# Nanobody variants against a bacterial DUF3224 domain-containing protein

Target, a bacterial DUF3224 domain-containing protein: MQRIIGEFTVELTPQQDEKAMGRMLLSKAYSGDLSGNSFGQMLSVRTDEPGSAGYVAMETVTGSLAGKNGTFSLQHSGIMSRGEQQLTIVVVPDSATGELTGLYGNMQIQNVDGKHFYDFEYAFAK

Starting nanobody, numbered sequentially rather than by an antibody scheme: EVQLVESGGGVVQPGGSLRLSCAASGFTFSSNRMYWYRQAAGIERELIASITNDGSTAYVKSVKGRFTISRDNSENTMYLQMNSLRAEDTGLYYCATPKYTQSPFSQELHWGQGTLVTVSS

Here is the predicted structure of the unmutated complex.
Amino acid sequence: MQRIIGEFTVELTPQQDEKAMGRMLLSKAYSGDLSGNSFGQMLSVRTDEPGSAGYVAMETVTGSLAGKNGTFSLQHSGIMSRGEQQLTIVVVPDSATGELTGLYGNMQIQNVDGKHFYDFEYAFAK
Amino acid sequence: EVQLVESGGGVVQPGGSLRLSCAASGFTFSSNRMYWYRQAAGIERELIASITNDGSTAYVKSVKGRFTISRDNSENTMYLQMNSLRAEDTGLYYCATPKYTQSPFSQELHWGQGTLVTVSS
Repeated sequence: MQRIIGEFTVELTPQQDEKAMGRMLLSKAYSGDLSGNSFGQMLSVRTDEPGSAGYVAMETVTGSLAGKNGTFSLQHSGIMSRGEQQLTIVVVPDSATGELTGLYGNMQIQNVDGKHFYDFEYAFAK
Repeated sequence: EVQLVESGGGVVQPGGSLRLSCAASGFTFSSNRMYWYRQAAGIERELIASITNDGSTAYVKSVKGRFTISRDNSENTMYLQMNSLRAEDTGLYYCATPKYTQSPFSQELHWGQGTLVTVSS
């Protein structure tokens, strides 16, 4: 497995849905050895209990990973229970195209003073 | 309570070396990923190095080959060996580890107070 770290920016655009569940359009720009743009969607539920919420998201990245061009998709699953967080971000199996064919891996993300950082662990299946 | 205490900062000439330490307590250090961030004057903090609980490392391009992150799980301590220091490496260096957050959408960090590294002739 290879590991890279870098930055991204994100915009979340709320959608008006009839239920309490939040839906947002997701747009990201990745910088560094993973560079490019992604588009996707997020569904979330916030609760009246501070620090308890959940979300899922799907995004498709178009760009370059360590000099290889193509696309791939990421699946997010996040739960927070009274401040305890579980966040999993993984490459959707067989979602990659172009030079990224066979890509698999997982990503960690951090929000620091409004800036976002990724730590991406990946490999290529053959 | 999670505590992270950095040490080892100081003044050094260009081309010199420093070794930073981060003493950790209040959590299971050996089960947690650790980070080094730095902050130059007038700039937001930037992630520069990361190490997993089992020792896998990653670096940003600007420090790769010059800096080495390491950990000693028996002493609950993380290190940053900084070689070939440059003026642009001047800044406040923080260690960090994941924390429980008030945001369900991203992982937040516990922070140390930082240790100052000054690279000047």

All structures and binding effects described here were computed from modelled complexes, not measured.

1. Against the starting design, the first incumbent, the S56I variant lost on predicted affinity. The binder's Ser56, in CDR2, had a backbone hydrogen bond with the target's Arg3. The isoleucine variant could not be placed reliably on the target, so the cause of the loss remained unclear.

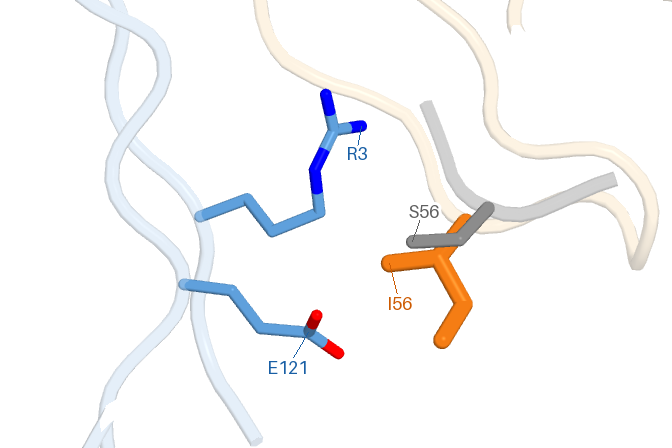
S56I near target Arg3 and Glu121, with the old side chain gray, the new one orange and target residues blue. Only one of the repeated predictions is pictured each time, with dashes for its possible hydrogen bonds; the discussion ignores those that don't recur across predictions.

2. Predicted binding after S50Q was weaker. Ser50, also in CDR2, hydrogen-bonded to the target's Arg3 and Asp119. The variant gave no dependable structure, but glutamine may simply have been too long to put its polar group where the serine hydroxyl sat.

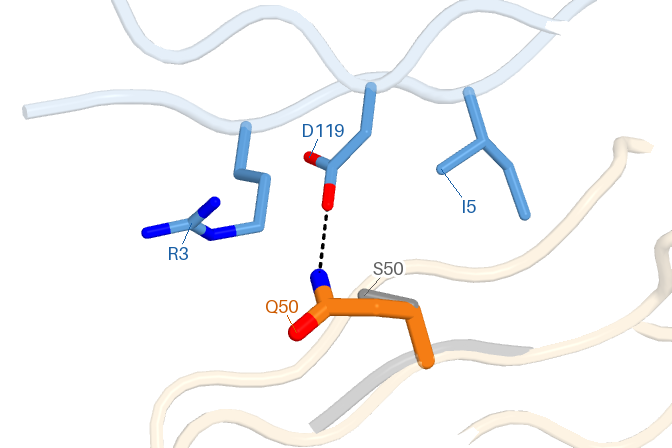
S50Q with target Arg3, Ile5 and Asp119.

3. With the binder carrying Q102F, its affinity was expected to fall. Gln102, in CDR3, only grazed the target's Pro50, Gly51 and Met80. A rigid aromatic ring may have been hard to accommodate there, although the variant's placement was too uncertain to show it.

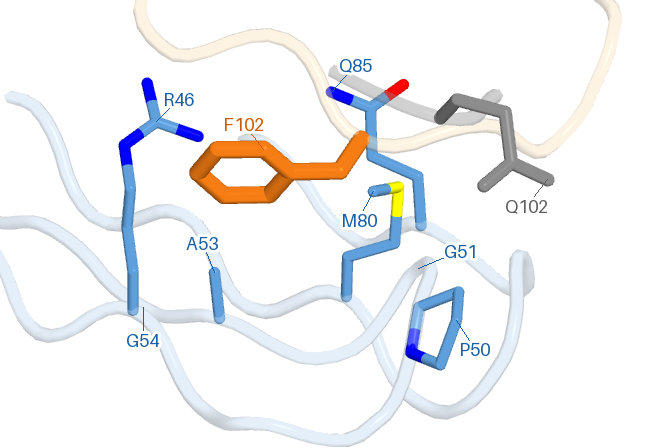
Q102F laid onto the earlier design's pose, near target Pro50, Gly51, Met80 and Gln85.

4. Introducing S103W was predicted to lower binding. Ser103 of CDR3 made only glancing contact with the target's Met80 and Gln85, and the tryptophan variant had no convincing binding mode. A lightly engaged residue need not have room beside it for an indole.

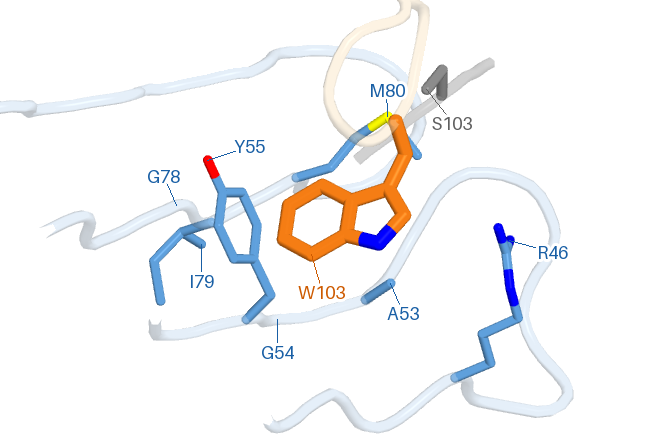
S103W with target Arg46, Tyr55, Met80 and their neighbours.

5. Swapping in Y100N left the nanobody a stronger predicted binder, and this variant became the incumbent. In CDR3, Asn100 lay against the target's Gly83 and Glu84 just as tyrosine had, while the binder's Thr101 gained packing against target Gln85. The smaller polar residue perhaps let this stretch of the loop settle more comfortably.

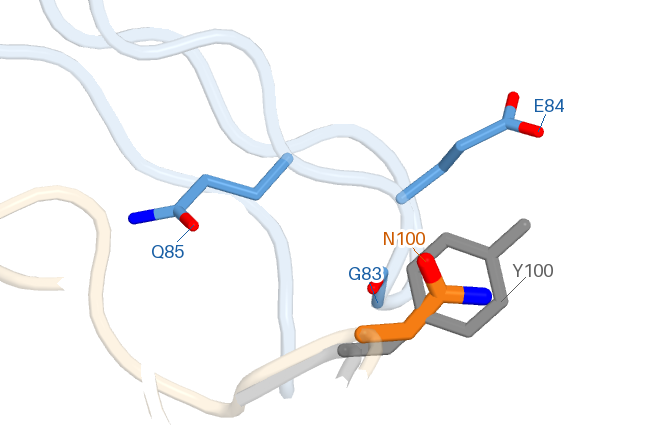
Y100N beside target Gly83, Glu84 and Gln85.

6. Against the incumbent, the T101S variant roughly tied on computed affinity, so threonine stayed. Thr101 of CDR3 touched the target's Met80 and Gln85 and shared a main-chain hydrogen bond with its Gly83. Serine retained only the Gln85 contact, suggesting that the others contributed little.

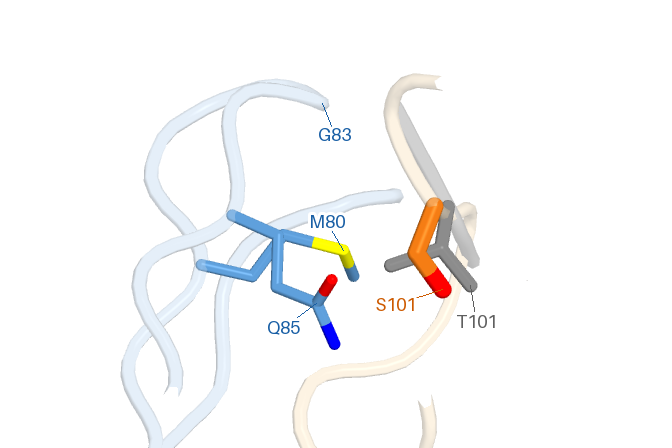
T101S with target Met80, Gly83 and Gln85.

7. Modelled binding after F105T+S106G was stronger, and both CDR3 swaps were carried forward. Phe105 had rested on the target's Met42, Ser44, Arg46 and Tyr55. Threonine sat elsewhere, against target Val10 and His116, with a hydrogen bond to Asn111 and a backbone one to His116. The binder's Ser106 had leaned on target Ile109 and Gln110 and made a backbone hydrogen bond with Gln85, whereas glycine merely brushed the Ile109 to Asn111 strand. Nearby, binder Gln102 and Pro104 gained packing on target Leu87 and Met42 respectively, and binder Gln107 paired its main chain with target Asn111, while binder Thr101 and Ser103 gave up contacts with target Gln85. Glycine's flexibility may have let the loop reseat, but this variant could not apportion the credit.

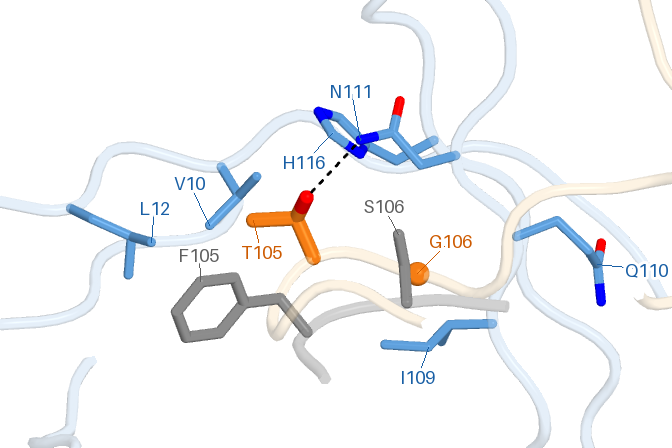
F105T+S106G, with the old binder laid onto the new pose, near target Val10, Ile109, Asn111 and His116.

8. With the binder carrying Q102G, its predicted affinity rose sharply, and the swap joined the incumbent. Gln102 had lain against the target's Gln85 and Leu87, with a backbone hydrogen bond to the former, while glycine only skimmed target Met80 and Gln85. The gains appeared elsewhere: binder Asn100 hydrogen-bonded to target Glu84, and binder Ser103 and Arg45 made backbone hydrogen bonds with target Gln85 and Asp113 respectively. Removing the side chain probably gave the loop room, or backbone freedom, to seat its neighbours better.

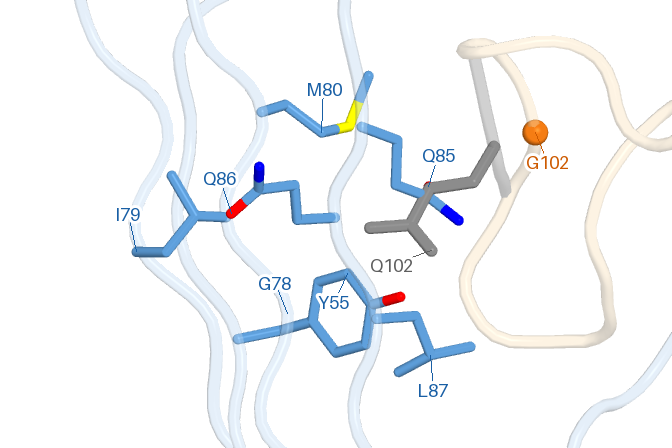
Q102G with target Tyr55, Met80, Gln85 and Leu87.

9. Introducing S50W lowered computed binding greatly. Tryptophan spread over the target's Arg3, Ile5 and Asp119 but forfeited the serine's hydrogen bonds to Arg3 and Asp119. The surrounding network also shifted: binder Tyr35 gained a hydrogen bond to target Asp119, binder Tyr37 lost its bond to target Gln110, and binder Ser56 engaged target Arg3 differently. Together with S50Q, this suggested a tight polar site suited to a small hydroxyl.

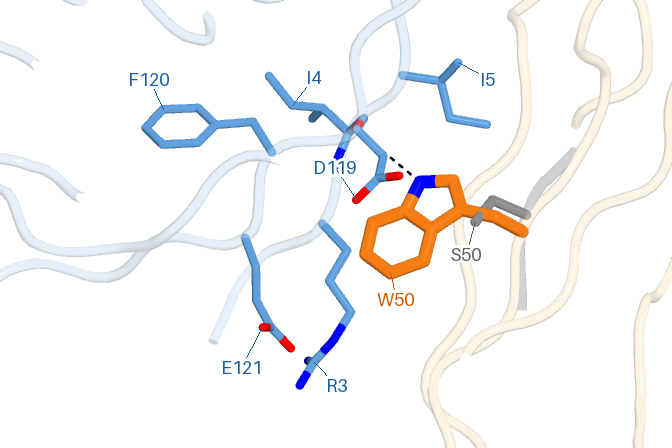
S50W with target Arg3, Ile5, Asp119 and adjacent residues.

10. Swapping in N100S left an about equally good binder in the prediction, and asparagine stayed. Serine kept the hydrogen bond to the target's Glu84 and the main-chain pairing with its Gln85. Packing against Glu84 went, while binder Gln107 gained a hydrogen bond to target Gln85. Either small hydrogen-bond donor seemed adequate beside this acidic residue.

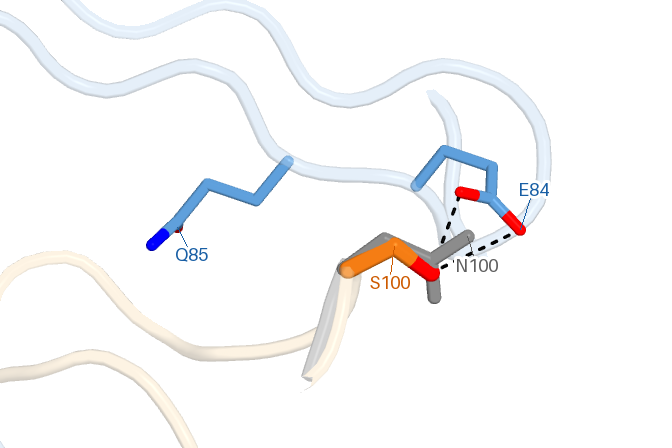
N100S beside target Glu84 and Gln85.

11. Against the incumbent, the T105F variant about tied on predicted affinity and was not adopted. Phenylalanine kept the backbone hydrogen bond with target His116 and lost the threonine's bond to Asn111, but its ring reached the target's Val10, Leu12, Leu26, Lys28 and Met42. Broader hydrophobic contact apparently offset the polar loss. This hinted that Gly106 had mattered more in variant 7, although the background now included Gly102.

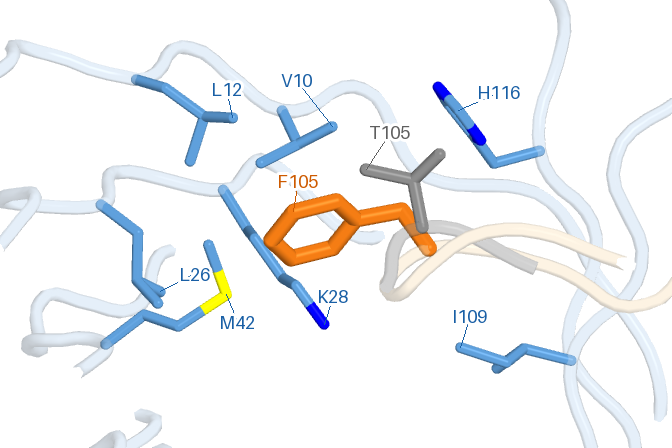
T105F among target Val10, Leu12, Leu26, Lys28, Met42 and His116.

12. Binding after P104G was predicted to be weaker. Pro104 of CDR3 sat against the target's Met42 and Tyr55, whereas glycine made only faint contacts, and binder Asn100 lost its hydrogen bond to target Glu84. Proline probably supplied both a nonpolar surface and a useful restraint on the loop.

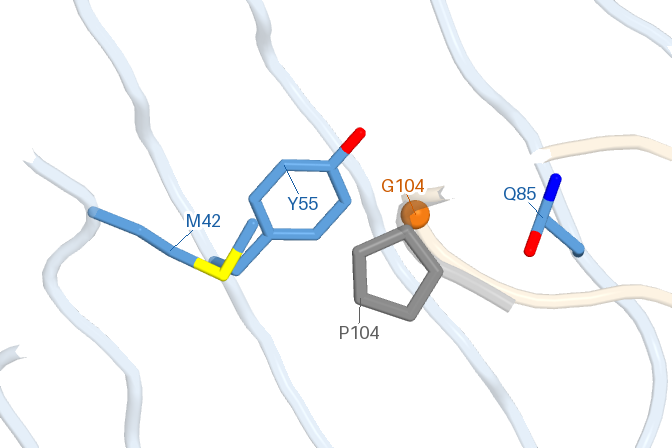
P104G with target Met42, Tyr55 and Gln85.

13. With the binder carrying A58V+Q107T, its affinity was expected to fall. Val58 in CDR2 touched the target's Arg3, Ile4 and Ile5, as alanine had. Thr107 in CDR3 preserved the main-chain pairing with target Ile109 and Asn111 and added a hydrogen bond to the Ile109 backbone. Binder Glu46 also no longer lay close to the similarly charged target Glu7. These contacts did not explain the loss, and neither swap was tested alone.

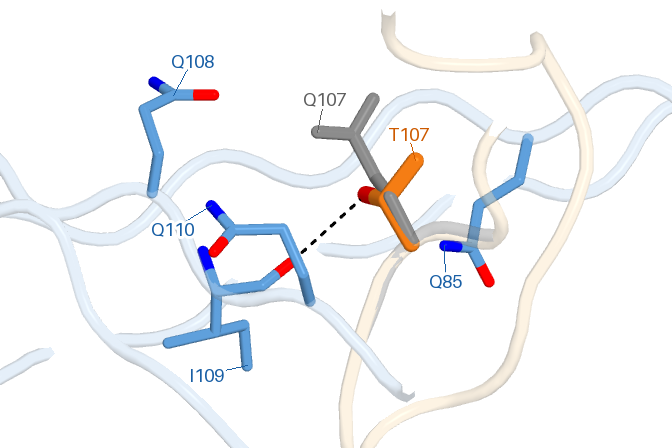
Q107T with target Gln85, Gln108, Ile109 and Gln110.

14. Introducing G102L+G106D was predicted to lower binding severely. In the incumbent, Gly102 lay lightly against the target's Met80 and Gln85, and Gly106 made a backbone hydrogen bond with target Asn111. No trustworthy complex emerged for the variant. Side chains at these positions may have obstructed the loop's conformation, but their separate effects were unknown.

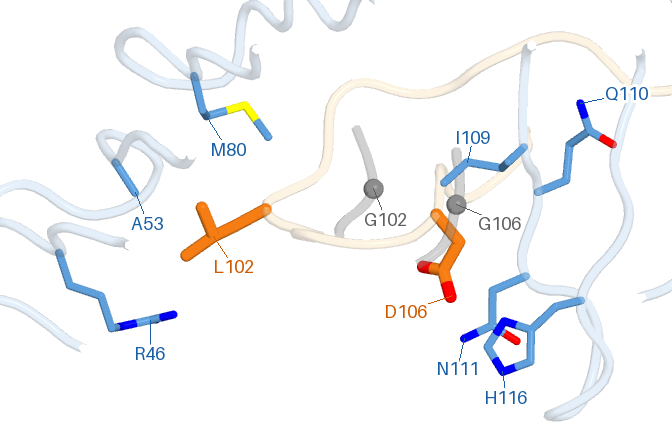
G102L+G106D near target Met80, Ile109, Gln110 and Asn111.

15. Swapping in R33D+N100Y left a weaker predicted binder. Arg33 in CDR1 had formed a salt bridge with the target's Asp119, despite lying near its positively charged Arg3, whereas aspartate held no consistent contact. Tyr100 kept the main-chain bond with target Gln85 but lost the hydrogen bond and packing with Glu84. Either loss could have been responsible, and a new contact between binder Thr105 and target Leu12 did not compensate.

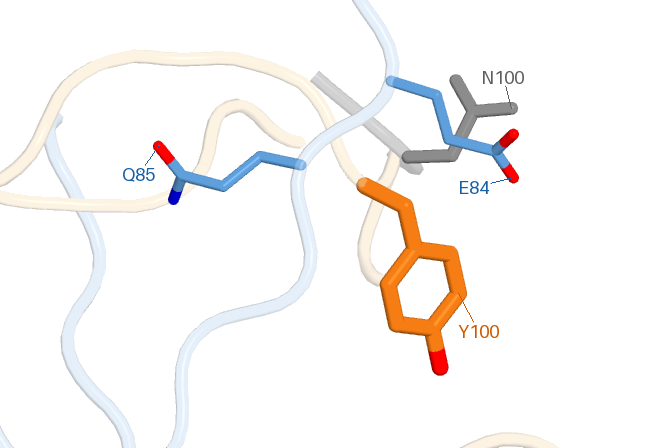
N100Y beside target Glu84 and Gln85.

16. Against the incumbent, the G102F+T105F variant lost heavily on modelled affinity. Where glycine had made little contact, Phe102 pressed against the target's Tyr55, Gly78, Ile79, Met80 and Gln85. Phe105 lay on target Val10, Leu12, Asn111 and His116. Although CDR3 gained further contacts, binder Asn100 lost its hold on target Glu84, and binder Tyr37 its hydrogen bond to target Gln110. Since T105F alone had been neutral, Phe102 was the likelier cause, perhaps by displacing better interactions.

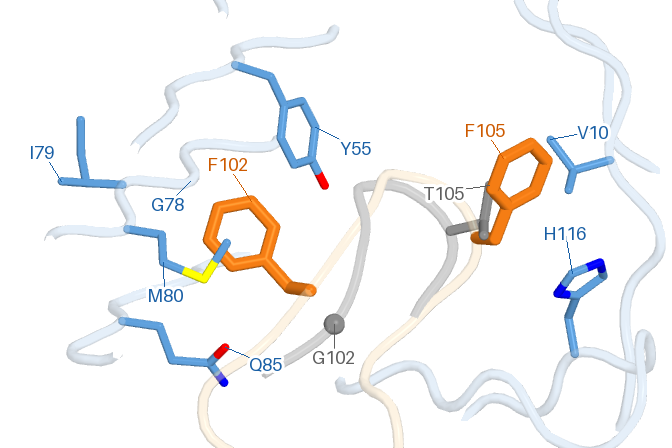
G102F+T105F with target Val10, Tyr55, Met80, Gln85 and His116.

The best design was variant 8, which carried Y100N+Q102G+F105T+S106G. Its interface was modelled with confidence, and it was predicted to bind far better than the start.

Its sequence: EVQLVESGGGVVQPGGSLRLSCAASGFTFSSNRMYWYRQAAGIERELIASITNDGSTAYVKSVKGRFTISRDNSENTMYLQMNSLRAEDTGLYYCATPKNTGSPTGQELHWGQGTLVTVSS

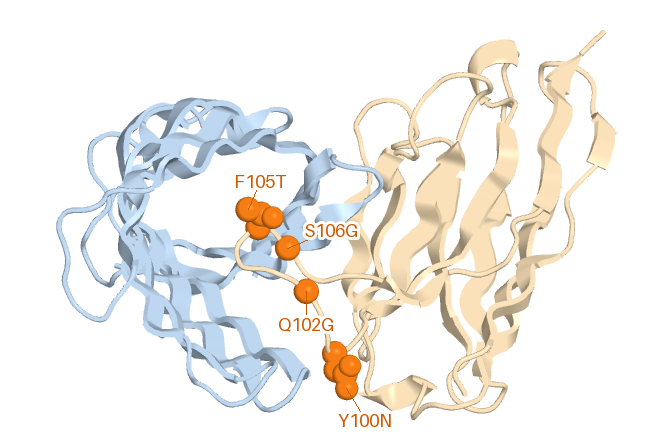
The whole final complex, with the target pale blue, the binder pale orange and side chains that differ from the start as orange spheres.

The predictions favored a CDR3 that could bring its backbone up to the target's strands, pairing binder residue 100 with target Gln85 and binder Gln107 with target Ile109 and Asn111. Within that loop they preferred a small polar residue at 100, glycine at 102, proline at 104 and probably glycine at 106. Position 105 accepted either threonine or phenylalanine.

Outside CDR3, they favored the small hydroxyl of binder Ser50 at target Arg3 and Asp119, and serine over isoleucine at binder position 56. The best design also retained the salt bridge from its Arg33 to target Asp119, hydrogen bonds from its Tyr35 and Tyr37 to target Gln110, and nonpolar framework contacts with target Ile5, Val112 and Phe117, though none of these was tested in isolation. The main thing to avoid was bulk at binder positions 50, 102 and 103: larger side chains there lowered predicted affinity, even when they touched more of the target.